Designing a nanobody against a redox disulfide domain protein

The target is the hybrid cluster protein-associated redox disulfide domain protein from Eubacteriales, possibly one domain of it.

Target sequence: MLTKEMTVGQVLRQYPQTVQVFLELGMHCLGCPSSTMESLEGAALTHGKKPDELIAKLNKAITTV

Starting nanobody, numbered sequentially along the chain: EVQLLESGGGEVQPGGSLRLSCAASGFDIEYDDMHWYRQAPGKQREWVSTIRDDGSIRYASSVKGRFTISRDNAKNTLYLQMSSLRAEDTAVYYCAKFDFPDPDSGVDIYWGQGTLVTVKP

This is the structural model for those sequences.
Amino acid sequence: MLTKEMTVGQVLRQYPQTVQVFLELGMHCLGCPSSTMESLEGAALTHGKKPDELIAKLNKAITTV
Amino acid sequence: EVQLLESGGGEVQPGGSLRLSCAASGFDIEYDDMHWYRQAPGKQREWVSTIRDDGSIRYASSVKGRFTISRDNAKNTLYLQMSSLRAEDTAVYYCAKFDFPDPDSGVDIYWGQGTLVTVKP
């Protein structure tokens, strides 16, 4: 179960299928430590999205593939 | 320096088979998680398969049962054996290595140049 306090890097480490969700969010530099060290909440807010919406998309990517 | 070089792409008919290779240098693939991704025209890059350092393997549901990931540690080469190919498998295929400089922080992702697979109708 994902929490908003987890980092982008932690999610990618455990669930490589989530790369597409972060690319769709607008995170073009997924190999940059500053991008992947962001919390899920921070990443969503930085890109003008609701944290709950991002987490729902991530959970869907994890469960469908 | 980490380098990944894909090869083996080409044209194939539906139902056909193809084996992709990813020659790695600058690190030992035996001790890393290795991944395949693909990008169809006009789409975002999507995950295909992962082989982890402990040997465990996962596949995207769209390719499960048709694609097999493997590696040859002596040749430092990652493979993707594709069979029962379909038109929707047409894409540029990329191998990737994730690097975790700190276990609780970010990730570095290294991509190859990609190799094109075209499944003709």
């Amino acid at each position: 179960m994902l929490t908003k306090e987890m980092t982008v890097g932690q999610v990618l480490r455990q669930y490589p299928q989530t790369v597409q969700v972060f690319l769709e969010l607008g995170m073009h530099c997924l190999g940059c430590p500053s991008s992947t060290m962001e919390s899920l909440e921070g990443a969503a807010l930085t890109h003008g999205k609701k944290p709950d919406e991002l987490i729902a998309k991530l959970n869907k990517a994890i469960t469908t593939v | 320096e980490v380098q990944l070089l894909e090869s083996g792409g080409g044209e194939v008919q539906p139902g056909g088979s193809l084996r992709l290779s990813c020659a790695a240098s600058g690190f030992d693939i035996e001790y890393d998680d290795m991944h395949w991704y693909r990008q169809a025209p006009g789409k975002q890059r999507e995950w295909v398969s992962t082989i982890r350092d402990d040997g465990s393997i996962r596949y995207a549901s769209s390719v499960k049962g048709r694609f097999t990931i493997s590696r040859d540690n002596a040749k430092n080469t990652l493979y993707l054996q594709m069979s029962s190919l379909r038109a929707e498998d047409t894409a540029v295929y990329y191998c990737a290595k994730f690097d975790f400089p700190d276990p609780d922080s970010g990730v570095d992702i290294y991509w190859g140049q990609g190799t094109l697979v075209t499944v003709k109708p």

All structures here are computed, and each verdict on binding is a prediction from the modelled interface rather than a measurement.

1. The first candidate makes the binder swaps F98->W + F100->Y + V107->L + D108->T, all in CDR3. Predicted binding is essentially unchanged. W98 hydrogen-bonds to the backbone of target L12 and reaches target V19, but Y100 meets target R13 just as F100 does, and L107 keeps the backbone hydrogen bond to target T36. The new contacts bring no net benefit, so the starting design remains the running best.

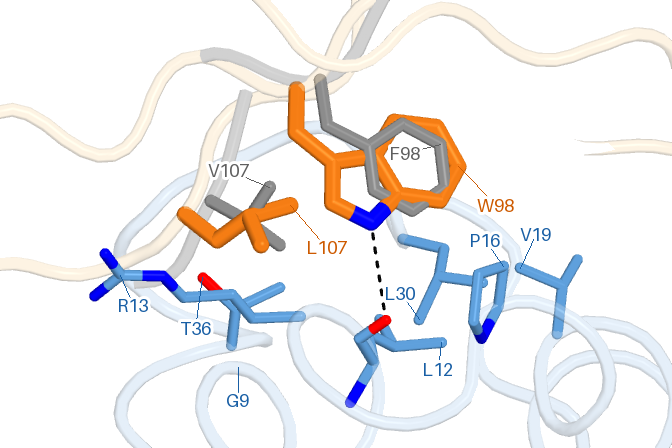
V107->L and F98->W near target L12, P16 and T36, with old side chains gray, new ones orange and target residues blue. Throughout, dashed lines are the polar contacts of just the one model drawn; the description keeps to bonds found in a majority of the models.

2. With F100->Q + P103->Y + V107->Y + D108->M, the modelled interface holds level. Y107 hydrogen-bonds to target R13 and M108 settles against target G31 and P33, while Q100 loses the ring's contact with R13. These changes may offset one another, and none is kept.

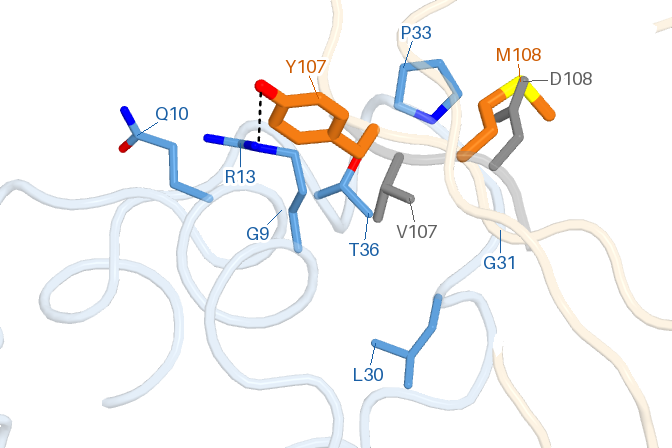
V107->Y and D108->M beside target R13, G31 and P33.

3. The pair V107->L + D108->R gives a predicted gain and becomes the running best. Leucine fills valine's site against target G9, L12 and T36 with a larger hydrophobic group. R108 rests on target P33, which aspartate only grazes, although binder I109 loses contact with target L30. Closer packing is a plausible cause, but neither swap is tested alone.

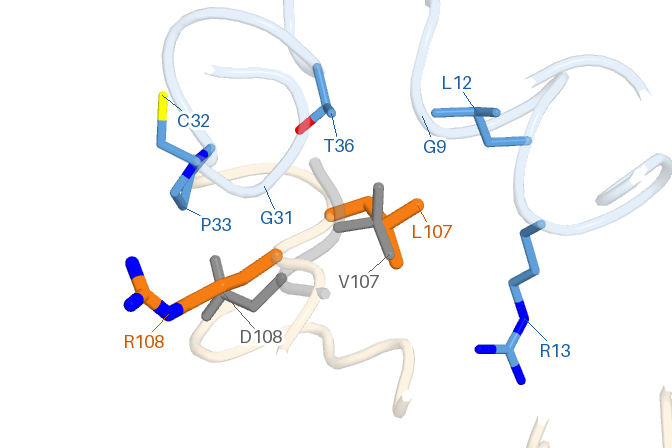
V107->L and D108->R with target G9, L12, P33 and T36.

4. D33->Q + F100->Y + R108->T + I109->N sharply reduces predicted binding. The binder cannot be placed reliably, so its new contacts are unknown. In the running best, I109 lies against target G31 and their backbones share a hydrogen bond. A polar asparagine might unsettle that arrangement, though any of the swaps could contribute.

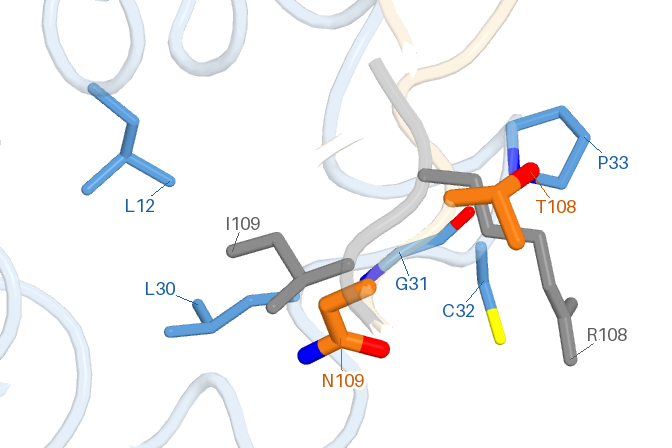
I109->N and R108->T near target L30, G31 and P33.

5. After Y59->Q + R108->S, predicted binding is about the same, and the running best stands. Serine gives up most of the contact with target P33, while binder L107 picks up target R13 and binder I109 regains target L30. Arginine at 108 therefore seems dispensable, perhaps because its neighbours compensate.

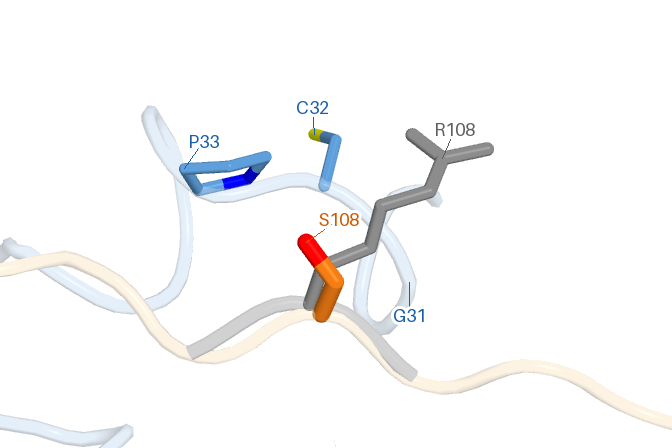
R108->S beside target G31, C32 and P33.

6. The next candidate carries D54->S + P101->D + D104->Y + S105->D, and the modelled interface deteriorates. None of these positions has a firm target contact before or after. Elsewhere, binder L107 loses target G9 and binder I109 loses its packing against target G31, which suggests an indirect effect through the shape of CDR3.

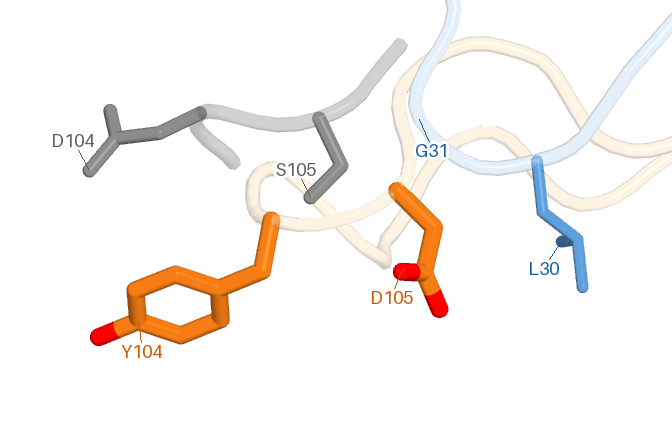
S105->D and D104->Y near target L30 and G31, with the old binder overlaid on the new pose.

7. D33->E + D104->S + G106->S brings a predicted loss. S106 gains a contact with target M37, but over in CDR2, binder R52 loses its hydrogen bonds to the backbone of target R13 and Q14. Those bonds may be worth more than the added packing.

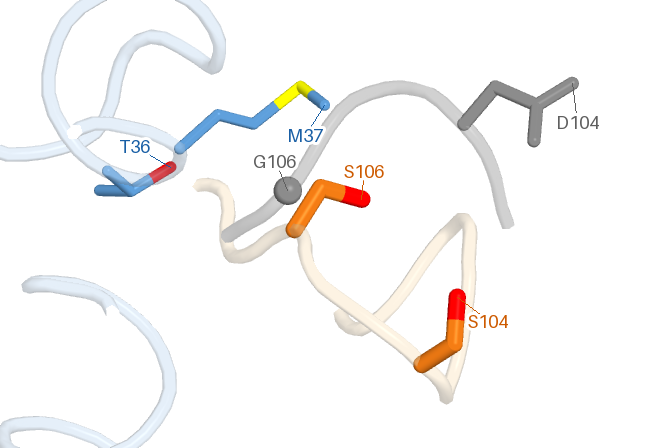
G106->S and D104->S with target T36 and M37.

8. For H35->L + Y59->N + L107->I + I109->L, predicted binding is greatly reduced, and no dependable pose emerges. The swaps alter the binder residues that meet target P16 (H35), target G9, L12 and T36 (L107), and target G31 (I109). Even exchanging leucine and isoleucine moves a branch point and could spoil a close fit, but the cause is unresolved.

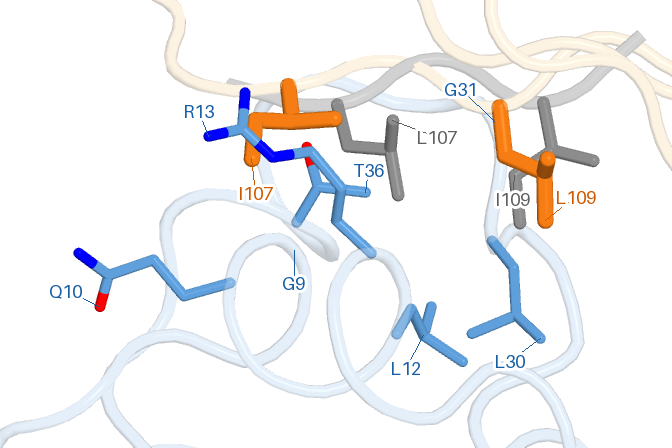
L107->I and I109->L among target G9, L12, G31 and T36.

9. Under I29->V + R58->Q + R108->D, the modelled interface deteriorates. The shorter Q58 drops arginine's hydrogen bond to target Q17, and D108 gives up the contact with target P33. Binder position 29 makes no lasting contact either way, so the two arginine replacements are the likelier causes.

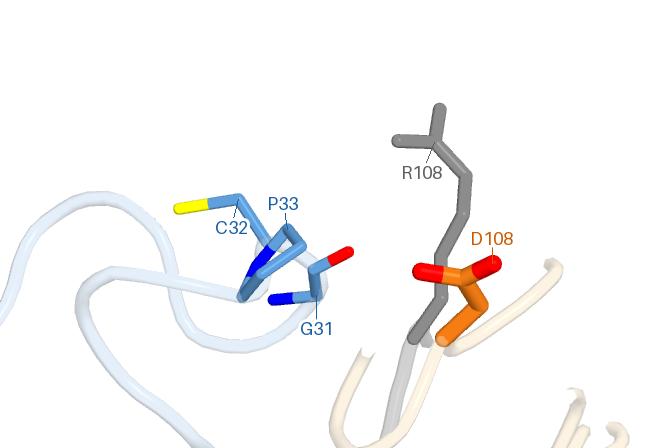
R108->D next to target G31, C32 and P33.

10. H35->L + R58->F + L107->Q produces a large predicted loss, with no trustworthy pose to inspect. Phenylalanine cannot supply R58's hydrogen bond to target Q17, and glutamine puts a polar amide where leucine meets the hydrophobic target L12. H35->L also appears in candidate 8, which casts suspicion on it without isolating it.

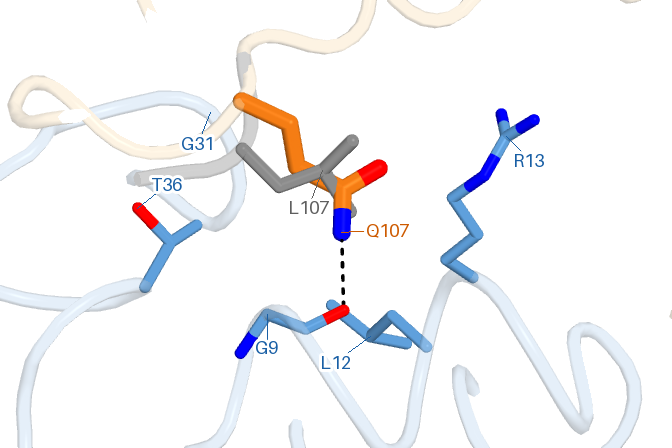
L107->Q near target G9, L12 and T36.

11. With R58->Q + S105->D + G106->A + R108->F, predicted binding is reduced. A106 and F108 find contacts along target L30, G31 and C32, and binder Q44 gains hydrogen bonds to target Q20 and E24. Against that, the bond to target Q17 disappears, as does the packing of L107 against target G9 and of I109 against target G31. The established contacts appear to matter more.

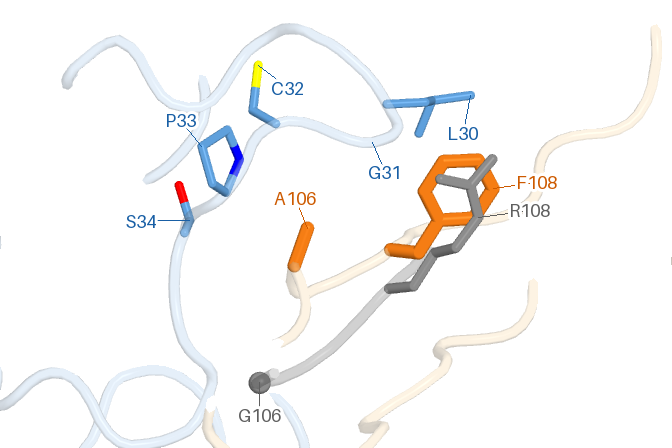
G106->A and R108->F by target L30, G31 and C32, with the old binder superposed on the new pose.

12. R52->Y + F100->Y leads to a predicted loss. Arginine at 52 donates hydrogen bonds to the backbone of target R13 and Q14, whereas tyrosine merely brushes them. Y100 also sits loosely, and binder F98, L107 and I109 each lose some packing. A new salt bridge from binder D53 to target R13 apparently cannot make up the difference.

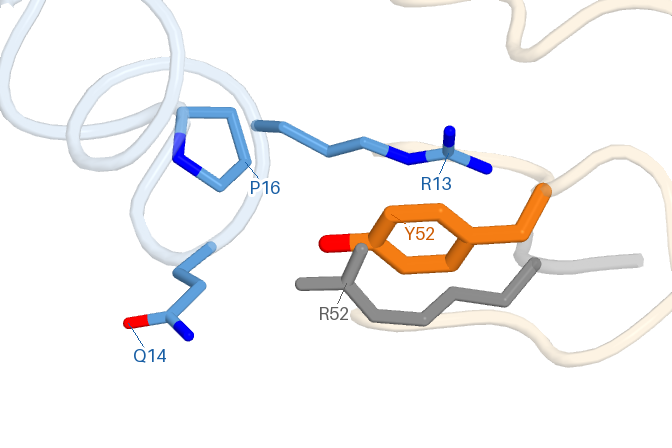
R52->Y beside target R13, Q14 and P16.

13. Combining Y31->D + R58->I + F98->W + R108->D makes the modelled interface deteriorate severely. The placement is too uncertain to show new contacts. The side chains that engage target Q17 and P33 are replaced, as in candidate 9, and a larger ring must fit by target L12 and P16. Since candidate 1 tolerates W98, that swap alone is a weak explanation.

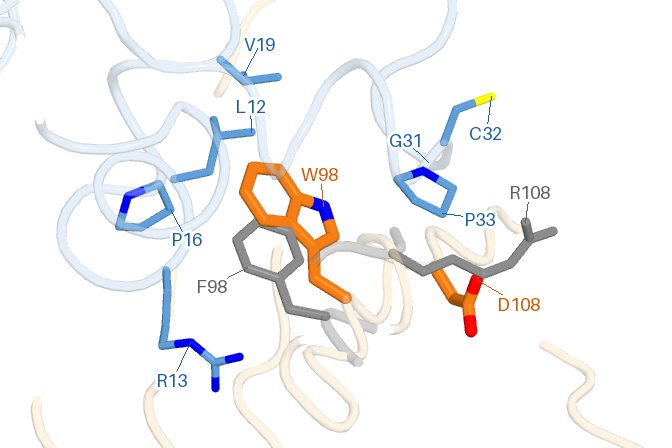
F98->W and R108->D with target L12, P16 and P33.

14. D32->S + F100->Y + D104->T improves predicted binding, and all three swaps join the running best. Y100 keeps an aromatic ring against target R13, which binder L107 now also reaches. Neither S32 nor T104 holds a stable target contact, so the contacts explain little of the gain.

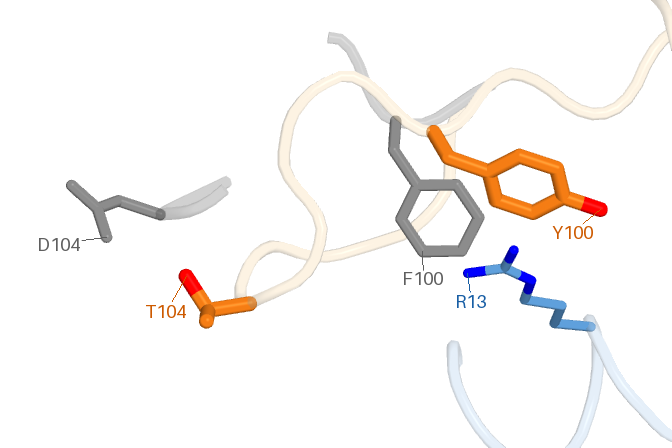
F100->Y and D104->T shown with target R13.

15. Y100->F + G106->Y causes a large predicted loss. Y106 spreads over target G31, C32 and P33, and F100 touches target G9, R13 and T36, but the binder shifts and L107 leaves target R13. Phenylalanine at 100 serves in earlier running bests, so the bulky ring replacing glycine is the stronger suspect. Extra contacts need not make a better interface.

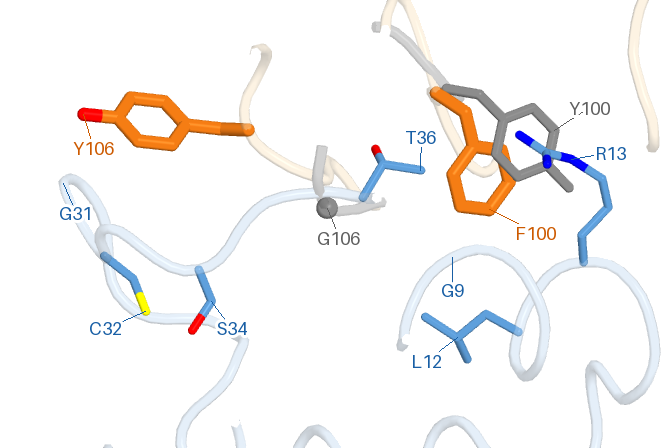
G106->Y and Y100->F near target R13, G31 and C32, with the old binder laid over the new pose.

16. After Y100->H + L107->W, predicted binding is much reduced. The smaller H100 nearly loses target R13. W107 retains leucine's contacts and adds target G9, so the contacts hardly account for the size of the loss. Weaker packing at 100 and crowding at 107 are both possible.

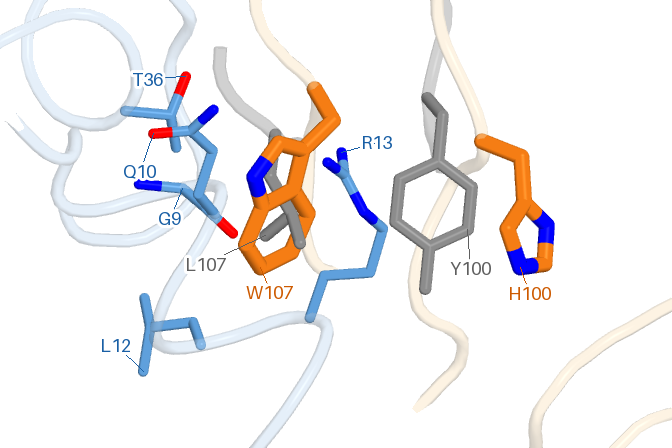
L107->W and Y100->H among target G9, L12, R13 and T36.

17. The candidate with R52->F + Y59->D shows a steep predicted loss. Phenylalanine cannot donate arginine's hydrogen bond to the backbone of target R13, and binder L107 also slips off that residue, although binder R58 gains a bond to the backbone of target Q14. Position 59 only skims target V65 in either form. Together with candidate 12, this suggests that aromatic rings are poor substitutes for R52.

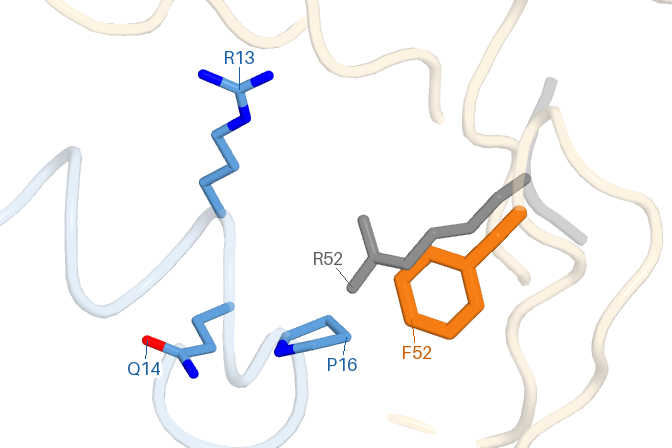
R52->F next to target R13, Q14 and P16.

18. With Y31->D + P101->D + P103->D + G106->S, the modelled interface improves, giving a new running best. S106 nestles against target P33 and M37, which glycine scarcely reaches. Binder Y37, Q44 and Y100 add packing against target P16, Q20 and G9, respectively, while L107 leaves target R13. The new aspartates make no steady contact, but removing two prolines may let CDR3 settle differently. G106->S also occurs in candidate 7, a predicted loss, so context seems to matter.

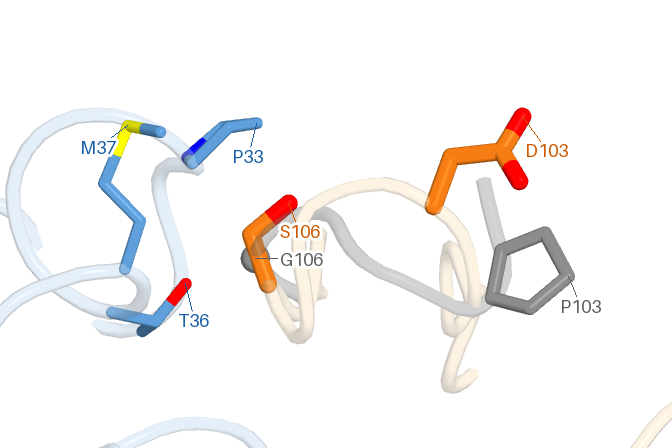
G106->S and P103->D with target P33, T36 and M37.

19. R58->K + F98->Y + S105->T reduces predicted binding. Lysine keeps the positive charge but loses the hydrogen bond to target Q17, hinting that arginine's reach and geometry count. Y98 preserves contact with target R13 and P16. T105 keeps its backbone hydrogen bond to target T7 but no longer packs there, which may also contribute.

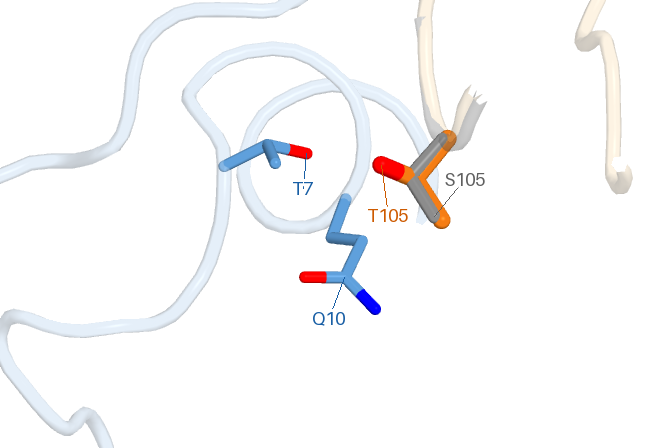
S105->T beside target T7 and Q10.

The best design overall is candidate 18, whose predicted binding is greatly improved over the start and whose interface is modelled with confidence. It accumulates Y31->D + D32->S + F100->Y + P101->D + P103->D + D104->T + G106->S + V107->L + D108->R from candidates 3, 14 and 18.

Final sequence: EVQLLESGGGEVQPGGSLRLSCAASGFDIEDSDMHWYRQAPGKQREWVSTIRDDGSIRYASSVKGRFTISRDNAKNTLYLQMSSLRAEDTAVYYCAKFDYDDDTSSLRIYWGQGTLVTVKP

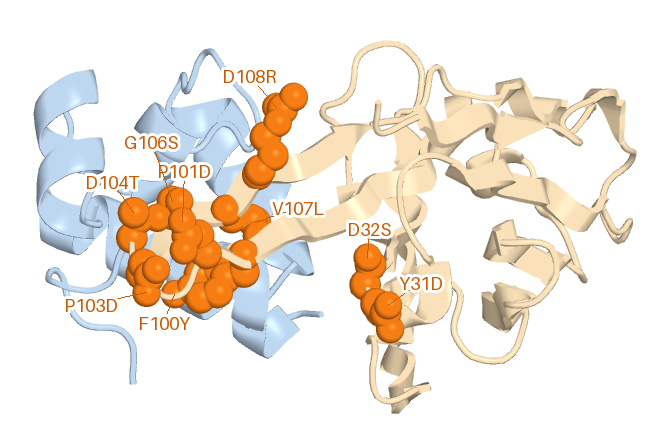
The final complex, with the target pale blue, the binder pale orange and side chains that differ from the start as orange spheres.

Against this target, the predictions favor a binder with two arginines in CDR2: R52 to hydrogen-bond with the backbone of target R13 and Q14, and R58 to reach target Q17. They also favor keeping the rings of binder H35, Y37, W47 and F98 around target P16.

In CDR3, the favored pattern is tyrosine at 100 against target G9, Q10 and R13, an acidic D102 forming a salt bridge with target R13, and small side chains at 104 to 106 against target T7, Q10, P33 and M37. A medium-sized hydrophobic residue, leucine, suits position 107 by target G9, L12 and T36. R108 covers target P33, though serine appears tolerable. The backbones of binder S105, L107 and I109 fasten the loop through hydrogen bonds to target T7, T36 and G31, respectively.

The predictions disfavor replacing either CDR2 arginine, and candidates with leucine at 35, aspartate at 105, tyrosine at 106, tryptophan or glutamine at 107, a return to aspartate at 108, or a substitute for I109 all fare worse. Because every candidate combines swaps, these preferences are inferences from groups of changes.